# Substitutions in an antibody Fv against a deazaflavin-dependent oxidoreductase

The target was a deazaflavin-dependent oxidoreductase of the nitroreductase family, from Actinomycetes.

Target sequence: MGLMKNLMIGIHKRTGDRFAGMDLLYLTTVGAKSGKERVSPVARFGDGDGAWLVVASNNGAERNPAWYHNLKAHPDQVWIEHGGSRRPATPRELTGAEREAALERIVAAQPRFAGYLKKTSRALPVIRLT

Starting Fv, numbered sequentially along each chain: VH: QVQLQESGPGLVKPSETLSLTCTVSGFSASDAIVHWVRQAPGKGLEWLGVILDENRTDYNTPFTSRLTISVDTSKNQFSLKLSSVTAADTAVYYCARWKIMVFEHWGQGTLVTVSS VL: EIVLTQSPDFQSVTPKEKVTITCRASQSVYVLLHWYQQKPDQSPKLLIKHADVLESGIPSRFSGSGSGTDFTLTINSLEAEDAATYYCQQSLQRPRTFGQGTKLEIK

All structures and outcomes here were predicted by computation, and none was tested experimentally.

## Heavy-chain I33M

Heavy-chain Ile33, in CDR-H1, rested against Ala97, Glu100 and Ala101 on a target helix. The I33M mutant's predicted affinity was lower than that of the starting design.

Methionine kept Glu100 and Ala101 but lost Ala97. Its flexible, unbranched side chain may have fitted this patch less closely in the starting design, and isoleucine stayed.

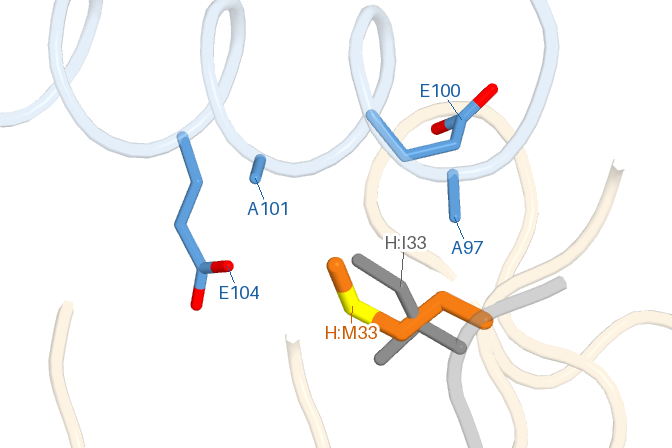
Heavy-chain I33M beside target Ala97, Glu100, Ala101 and Glu104, with the old side chain gray, the new one orange and target residues blue. Here and below, any dashes link polar atoms that lie close in one sampled model; the text follows the consensus of the predictions, so the two can differ.

## Light-chain Y30I

Light-chain Tyr30, in CDR-L1, lay against target Pro111. With Y30I, modelled engagement with the target faded.

Isoleucine touched both Pro111 and Ala114, but light-chain Val31 lost target Ala114 and heavy-chain Ile100 lost target Leu117. Heavy-chain Arg56 also came near the like-charged target Arg105. Aromatic rings stack well on proline, so removing this one may have unsettled the wider fit.

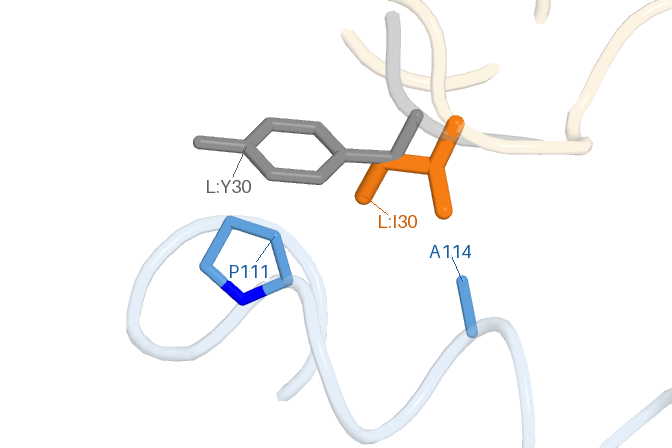
Light-chain Y30I with target Pro111 and Ala114.

## Heavy-chain I33V

I33V took one carbon from heavy-chain Ile33, which spanned target Ala97, Glu100 and Ala101. The swap was predicted to leave a weaker binder.

Valine retained Ala97 and Glu100 but no longer reached Ala101. It branches as isoleucine does, so the likely shortfall was length.

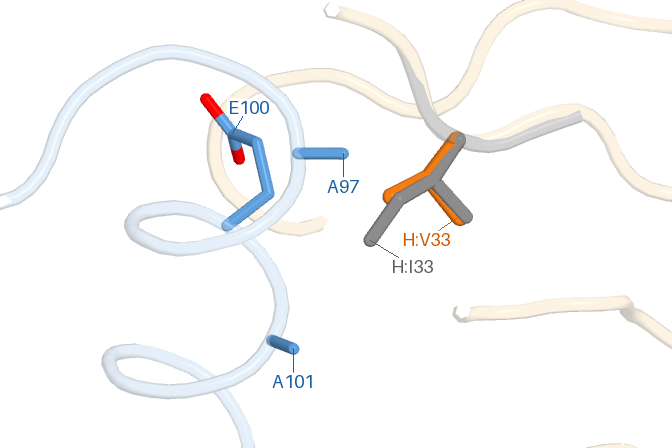
Heavy-chain I33V with target Ala97, Glu100 and Ala101.

## Heavy-chain W98E

Heavy-chain Trp98, in CDR-H3, only grazed target Glu104. Relative to the starting design, W98E was computed to disfavor complex formation.

The new glutamate put a negative charge near Glu104. Elsewhere, heavy-chain Asp31 gained contact with target Gly96 and changed how it hydrogen-bonded to the Ala97 backbone. Repulsion was a plausible cause of the decline, though losing the large ring may also have mattered.

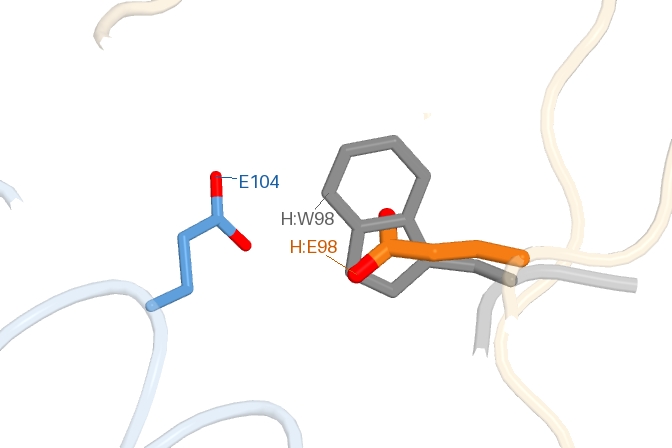
Heavy-chain W98E with target Glu104.

## Heavy-chain S30N

Heavy-chain Ser30, in CDR-H1, made marginal contact with target Ala97. The S30N mutant's predicted affinity was about the same as the starting design's.

Asparagine likewise only brushed Ala97, suggesting that neither small polar residue contributed much at this edge. Serine was retained.

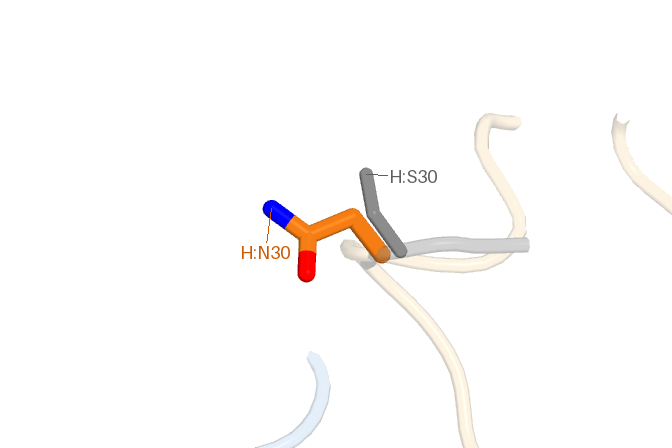
Heavy-chain S30N, with no target residue near enough to be drawn.

## Heavy-chain I100D

Heavy-chain Ile100, in CDR-H3, touched target Leu117 and hydrogen-bonded through its backbone to target Glu100. With I100D, predicted engagement intensified, and this mutant became the best design so far.

Aspartate gave up Leu117, kept the backbone hydrogen bond and formed a salt bridge with target Arg99. The new charge pair apparently outweighed both the lost hydrophobic contact and the nearness of the negative Glu100.

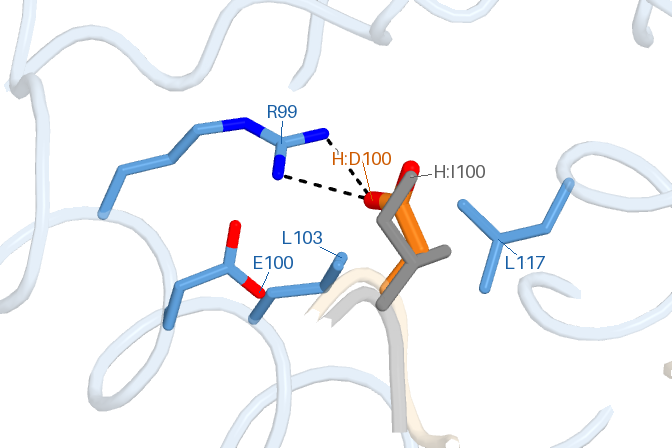
Heavy-chain I100D with target Arg99, Glu100, Leu103 and Leu117.

## Light-chain V31Q

Light-chain Val31, in CDR-L1, sat against target Ala114 and Lys118. Swapping V31Q into the design carrying heavy-chain I100D was predicted to weaken binding.

Glutamine kept Lys118 but lost Ala114, while light-chain His50 gained target Leu117. A compact nonpolar side chain probably suited the alanine's methyl group better than a longer polar one.

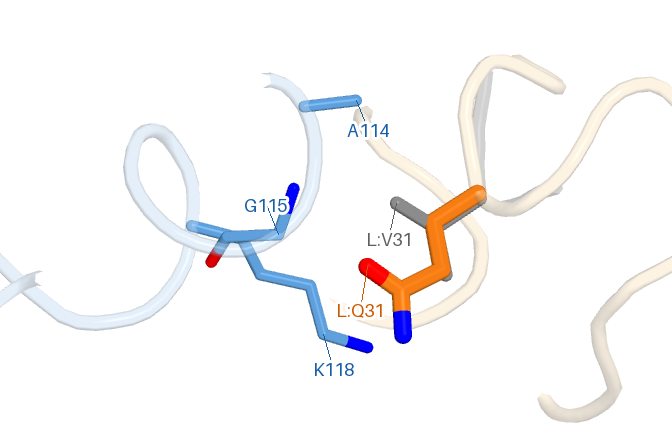
Light-chain V31Q with target Ala114, Gly115 and Lys118.

## Heavy-chain I33V on the I100D background

Heavy-chain Ile33 still covered target Ala97, Glu100 and Ala101. Relative to the best design so far, I33V disfavored complex formation in the predictions.

Valine again missed Ala101, and this time light-chain Leu32 also lost target Val107. The same local loss on two backgrounds supported the idea that valine was too short.

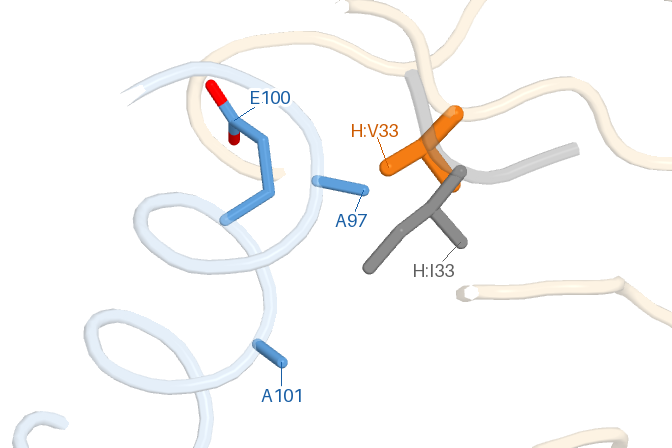
Heavy-chain I33V beside target Ala97, Glu100 and Ala101.

## Light-chain R96K

Light-chain Arg96, in CDR-L3, formed a salt bridge with target Glu104. The R96K mutant's computed affinity was higher than that of the best design so far. Heavy-chain I100D + light-chain R96K was carried forward.

Lysine preserved the salt bridge, while heavy-chain Trp98 settled against Glu104 and light-chain His50 reached target Leu117. Lysine's smaller charged group may have let neighboring residues fit more closely without sacrificing the charge pair.

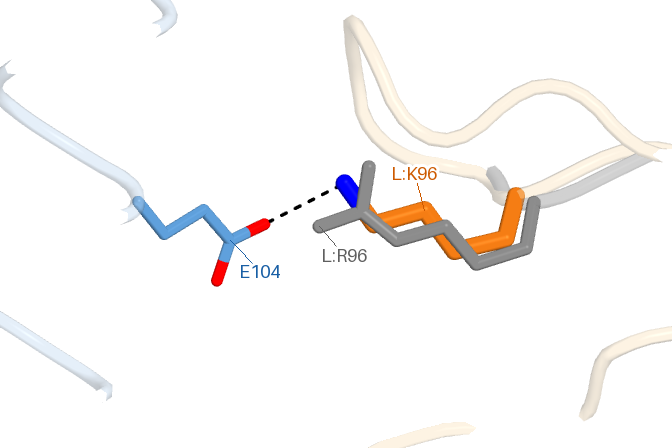
Light-chain R96K with target Glu104.

## Light-chain D52Q

Light-chain Asp52, in CDR-L2, made a salt bridge with target Lys118. With D52Q, modelled engagement remained about steady, and aspartate was kept.

Glutamine lay against Lys118 without the charge pair, and heavy-chain Met101 gained target Leu103. Either the bridge contributed little, as is common for charge pairs exposed to water, or the new contacts offset its loss.

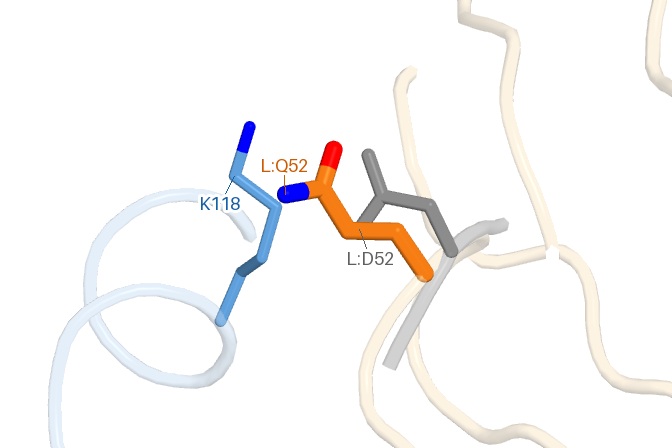
Light-chain D52Q with target Lys118.

## Heavy-chain D31Y

Heavy-chain Asp31, in CDR-H1, shared a backbone-to-backbone hydrogen bond with target Ala97. D31Y was predicted to leave an about equally good binder and was not adopted.

Tyrosine kept that bond and added contact with Gly96, in a target loop. A bond between main-chain atoms needs no particular side chain, which probably explained the tolerance for such a different residue.

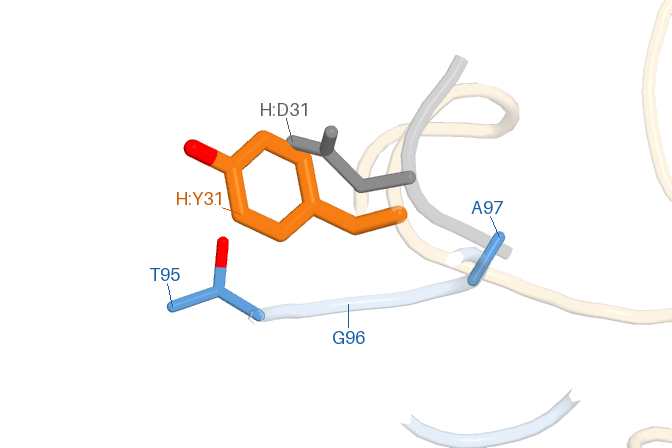
Heavy-chain D31Y with target Thr95, Gly96 and Ala97.

## Heavy-chain I33H

I33H placed a polar ring where heavy-chain Ile33 met target Ala97, Glu100 and Ala101. Compared with the best design so far, it was computed to make complex formation less favorable.

Histidine touched all three residues and added a hydrogen bond to the Ala97 backbone, so the contacts did not explain the decline. One possibility was that stripping water from the ring cost more than the bond repaid.

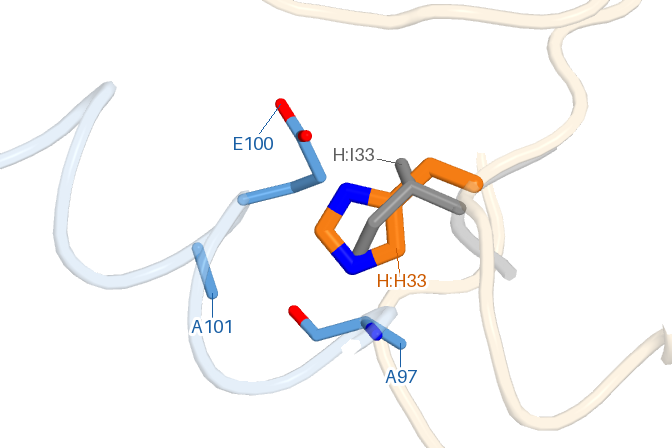
Heavy-chain I33H with target Ala97, Glu100 and Ala101.

## Light-chain R94K

Light-chain Arg94, in CDR-L3, supplied the other salt bridge to target Glu104. The R94K mutant's predicted affinity was far lower than that of the best design so far.

Lysine made no lasting contact with the target, and heavy-chain Arg56 approached the positive target Arg105. This position probably needed arginine's reach and its broad hydrogen-bonding group. The same conservative exchange thus had opposite predicted effects at light-chain positions 94 and 96, although both faced one glutamate.

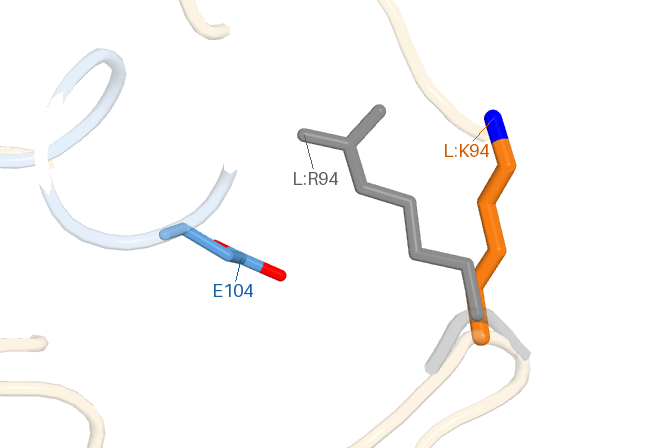
Light-chain R94K with target Glu104.

## Heavy-chain I33D

I33D introduced a carboxylate where heavy-chain Ile33 contacted target Ala97, Glu100 and Ala101. Predicted engagement faded sharply.

The mutant could not be placed reliably on the target, so no new contacts could be assigned. On chemical grounds, a short acidic side chain would cover the two alanines poorly and could repel Glu100.

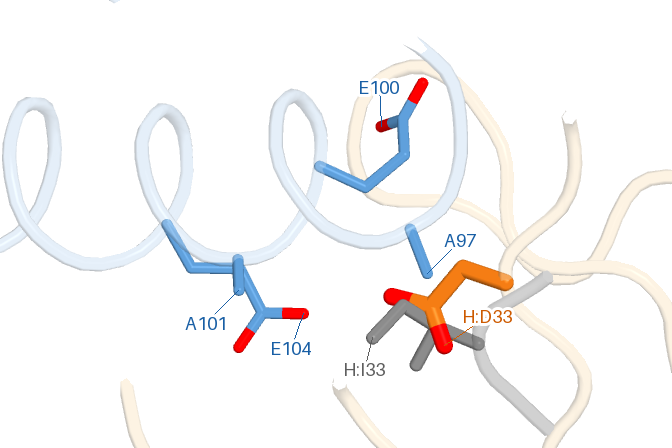
Heavy-chain I33D with target Ala97, Glu100, Ala101 and Glu104.

## Heavy-chain M101L

Heavy-chain Met101, in CDR-H3, nestled against target Glu104, Val107 and Leu117. Swapping in M101L left expected binding strength about the same, and methionine stayed.

Leucine kept Glu104 and Val107 and traded Leu117 for Leu103, while light-chain His50 also lost Leu117. The site appeared to accept either of these similarly sized hydrophobic residues.

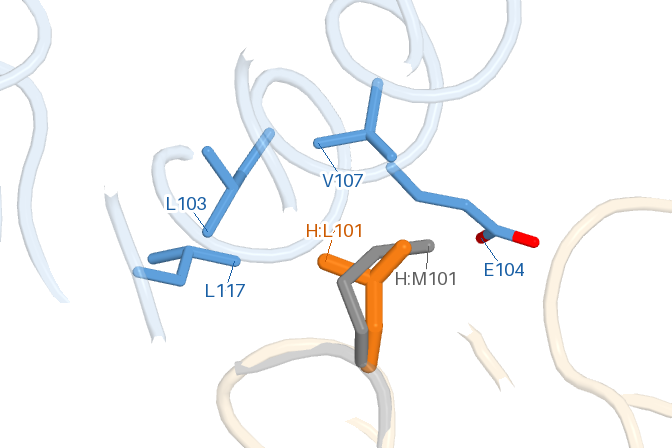
Heavy-chain M101L with target Leu103, Glu104, Val107 and Leu117.

## Heavy-chain I33M on the heavy-chain I100D + light-chain R96K background

Heavy-chain Ile33 continued to bridge target Ala97, Glu100 and Ala101. Relative to the best design so far, I33M left predicted complex formation essentially unaffected and was not carried forward.

Here methionine reached all three residues. Heavy-chain Trp98 shifted from target Glu104 to Glu100, and heavy-chain Asp31 lost its backbone bond to Ala97. Methionine's retained contact with Ala97 may explain why a substitution that hurt the starting design was tolerated in this one.

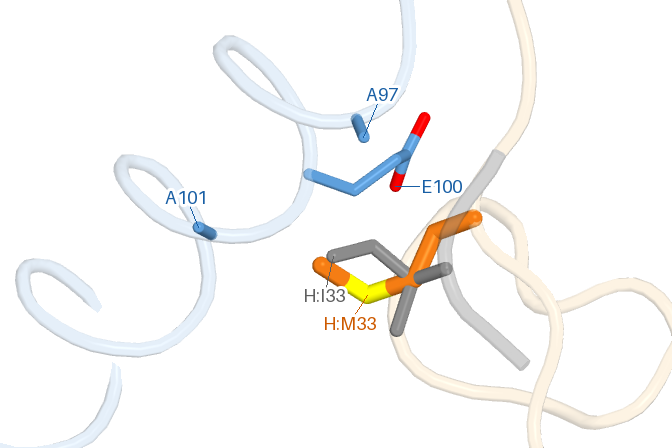
Heavy-chain I33M with target Ala97, Glu100 and Ala101.

## The best design and what the predictions favored

The best design overall was heavy-chain I100D + light-chain R96K. It was predicted to bind far better than the starting design, and its interface was modelled with confidence.

Final sequence: VH: QVQLQESGPGLVKPSETLSLTCTVSGFSASDAIVHWVRQAPGKGLEWLGVILDENRTDYNTPFTSRLTISVDTSKNQFSLKLSSVTAADTAVYYCARWKDMVFEHWGQGTLVTVSS VL: EIVLTQSPDFQSVTPKEKVTITCRASQSVYVLLHWYQQKPDQSPKLLIKHADVLESGIPSRFSGSGSGTDFTLTINSLEAEDAATYYCQQSLQRPKTFGQGTKLEIK

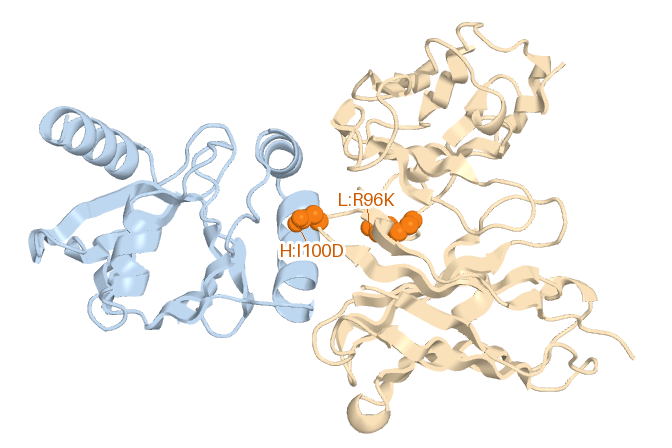
The whole final complex, with the target pale blue, the binder pale orange, and heavy-chain Asp100 and light-chain Lys96 as orange spheres.

On this mostly helical site, the predictions favored well-placed charge pairs. Target Glu104 was best served by arginine at light-chain 94 and lysine at light-chain 96, with heavy-chain Trp98 alongside. Target Arg99 was matched by aspartate at heavy-chain 100.

Around those charges, they favored close nonpolar contact: isoleucine at heavy-chain 33 across target Ala97, Glu100 and Ala101, tyrosine at light-chain 30 on Pro111, and valine at light-chain 31 against Ala114 and Lys118. Methionine or leucine served at heavy-chain 101, beside target Val107. Heavy-chain 30 and 31 and light-chain 52 each tolerated the one alternative tried. Light-chain Leu32, His50, Val53 and Leu92 also lined the interface but were never varied.

The predictions argued most strongly against lysine at light-chain 94 and aspartate at heavy-chain 33. They also disfavored glutamate at heavy-chain 98, valine or histidine at heavy-chain 33, isoleucine at light-chain 30 and glutamine at light-chain 31, while methionine at heavy-chain 33 was at best neutral.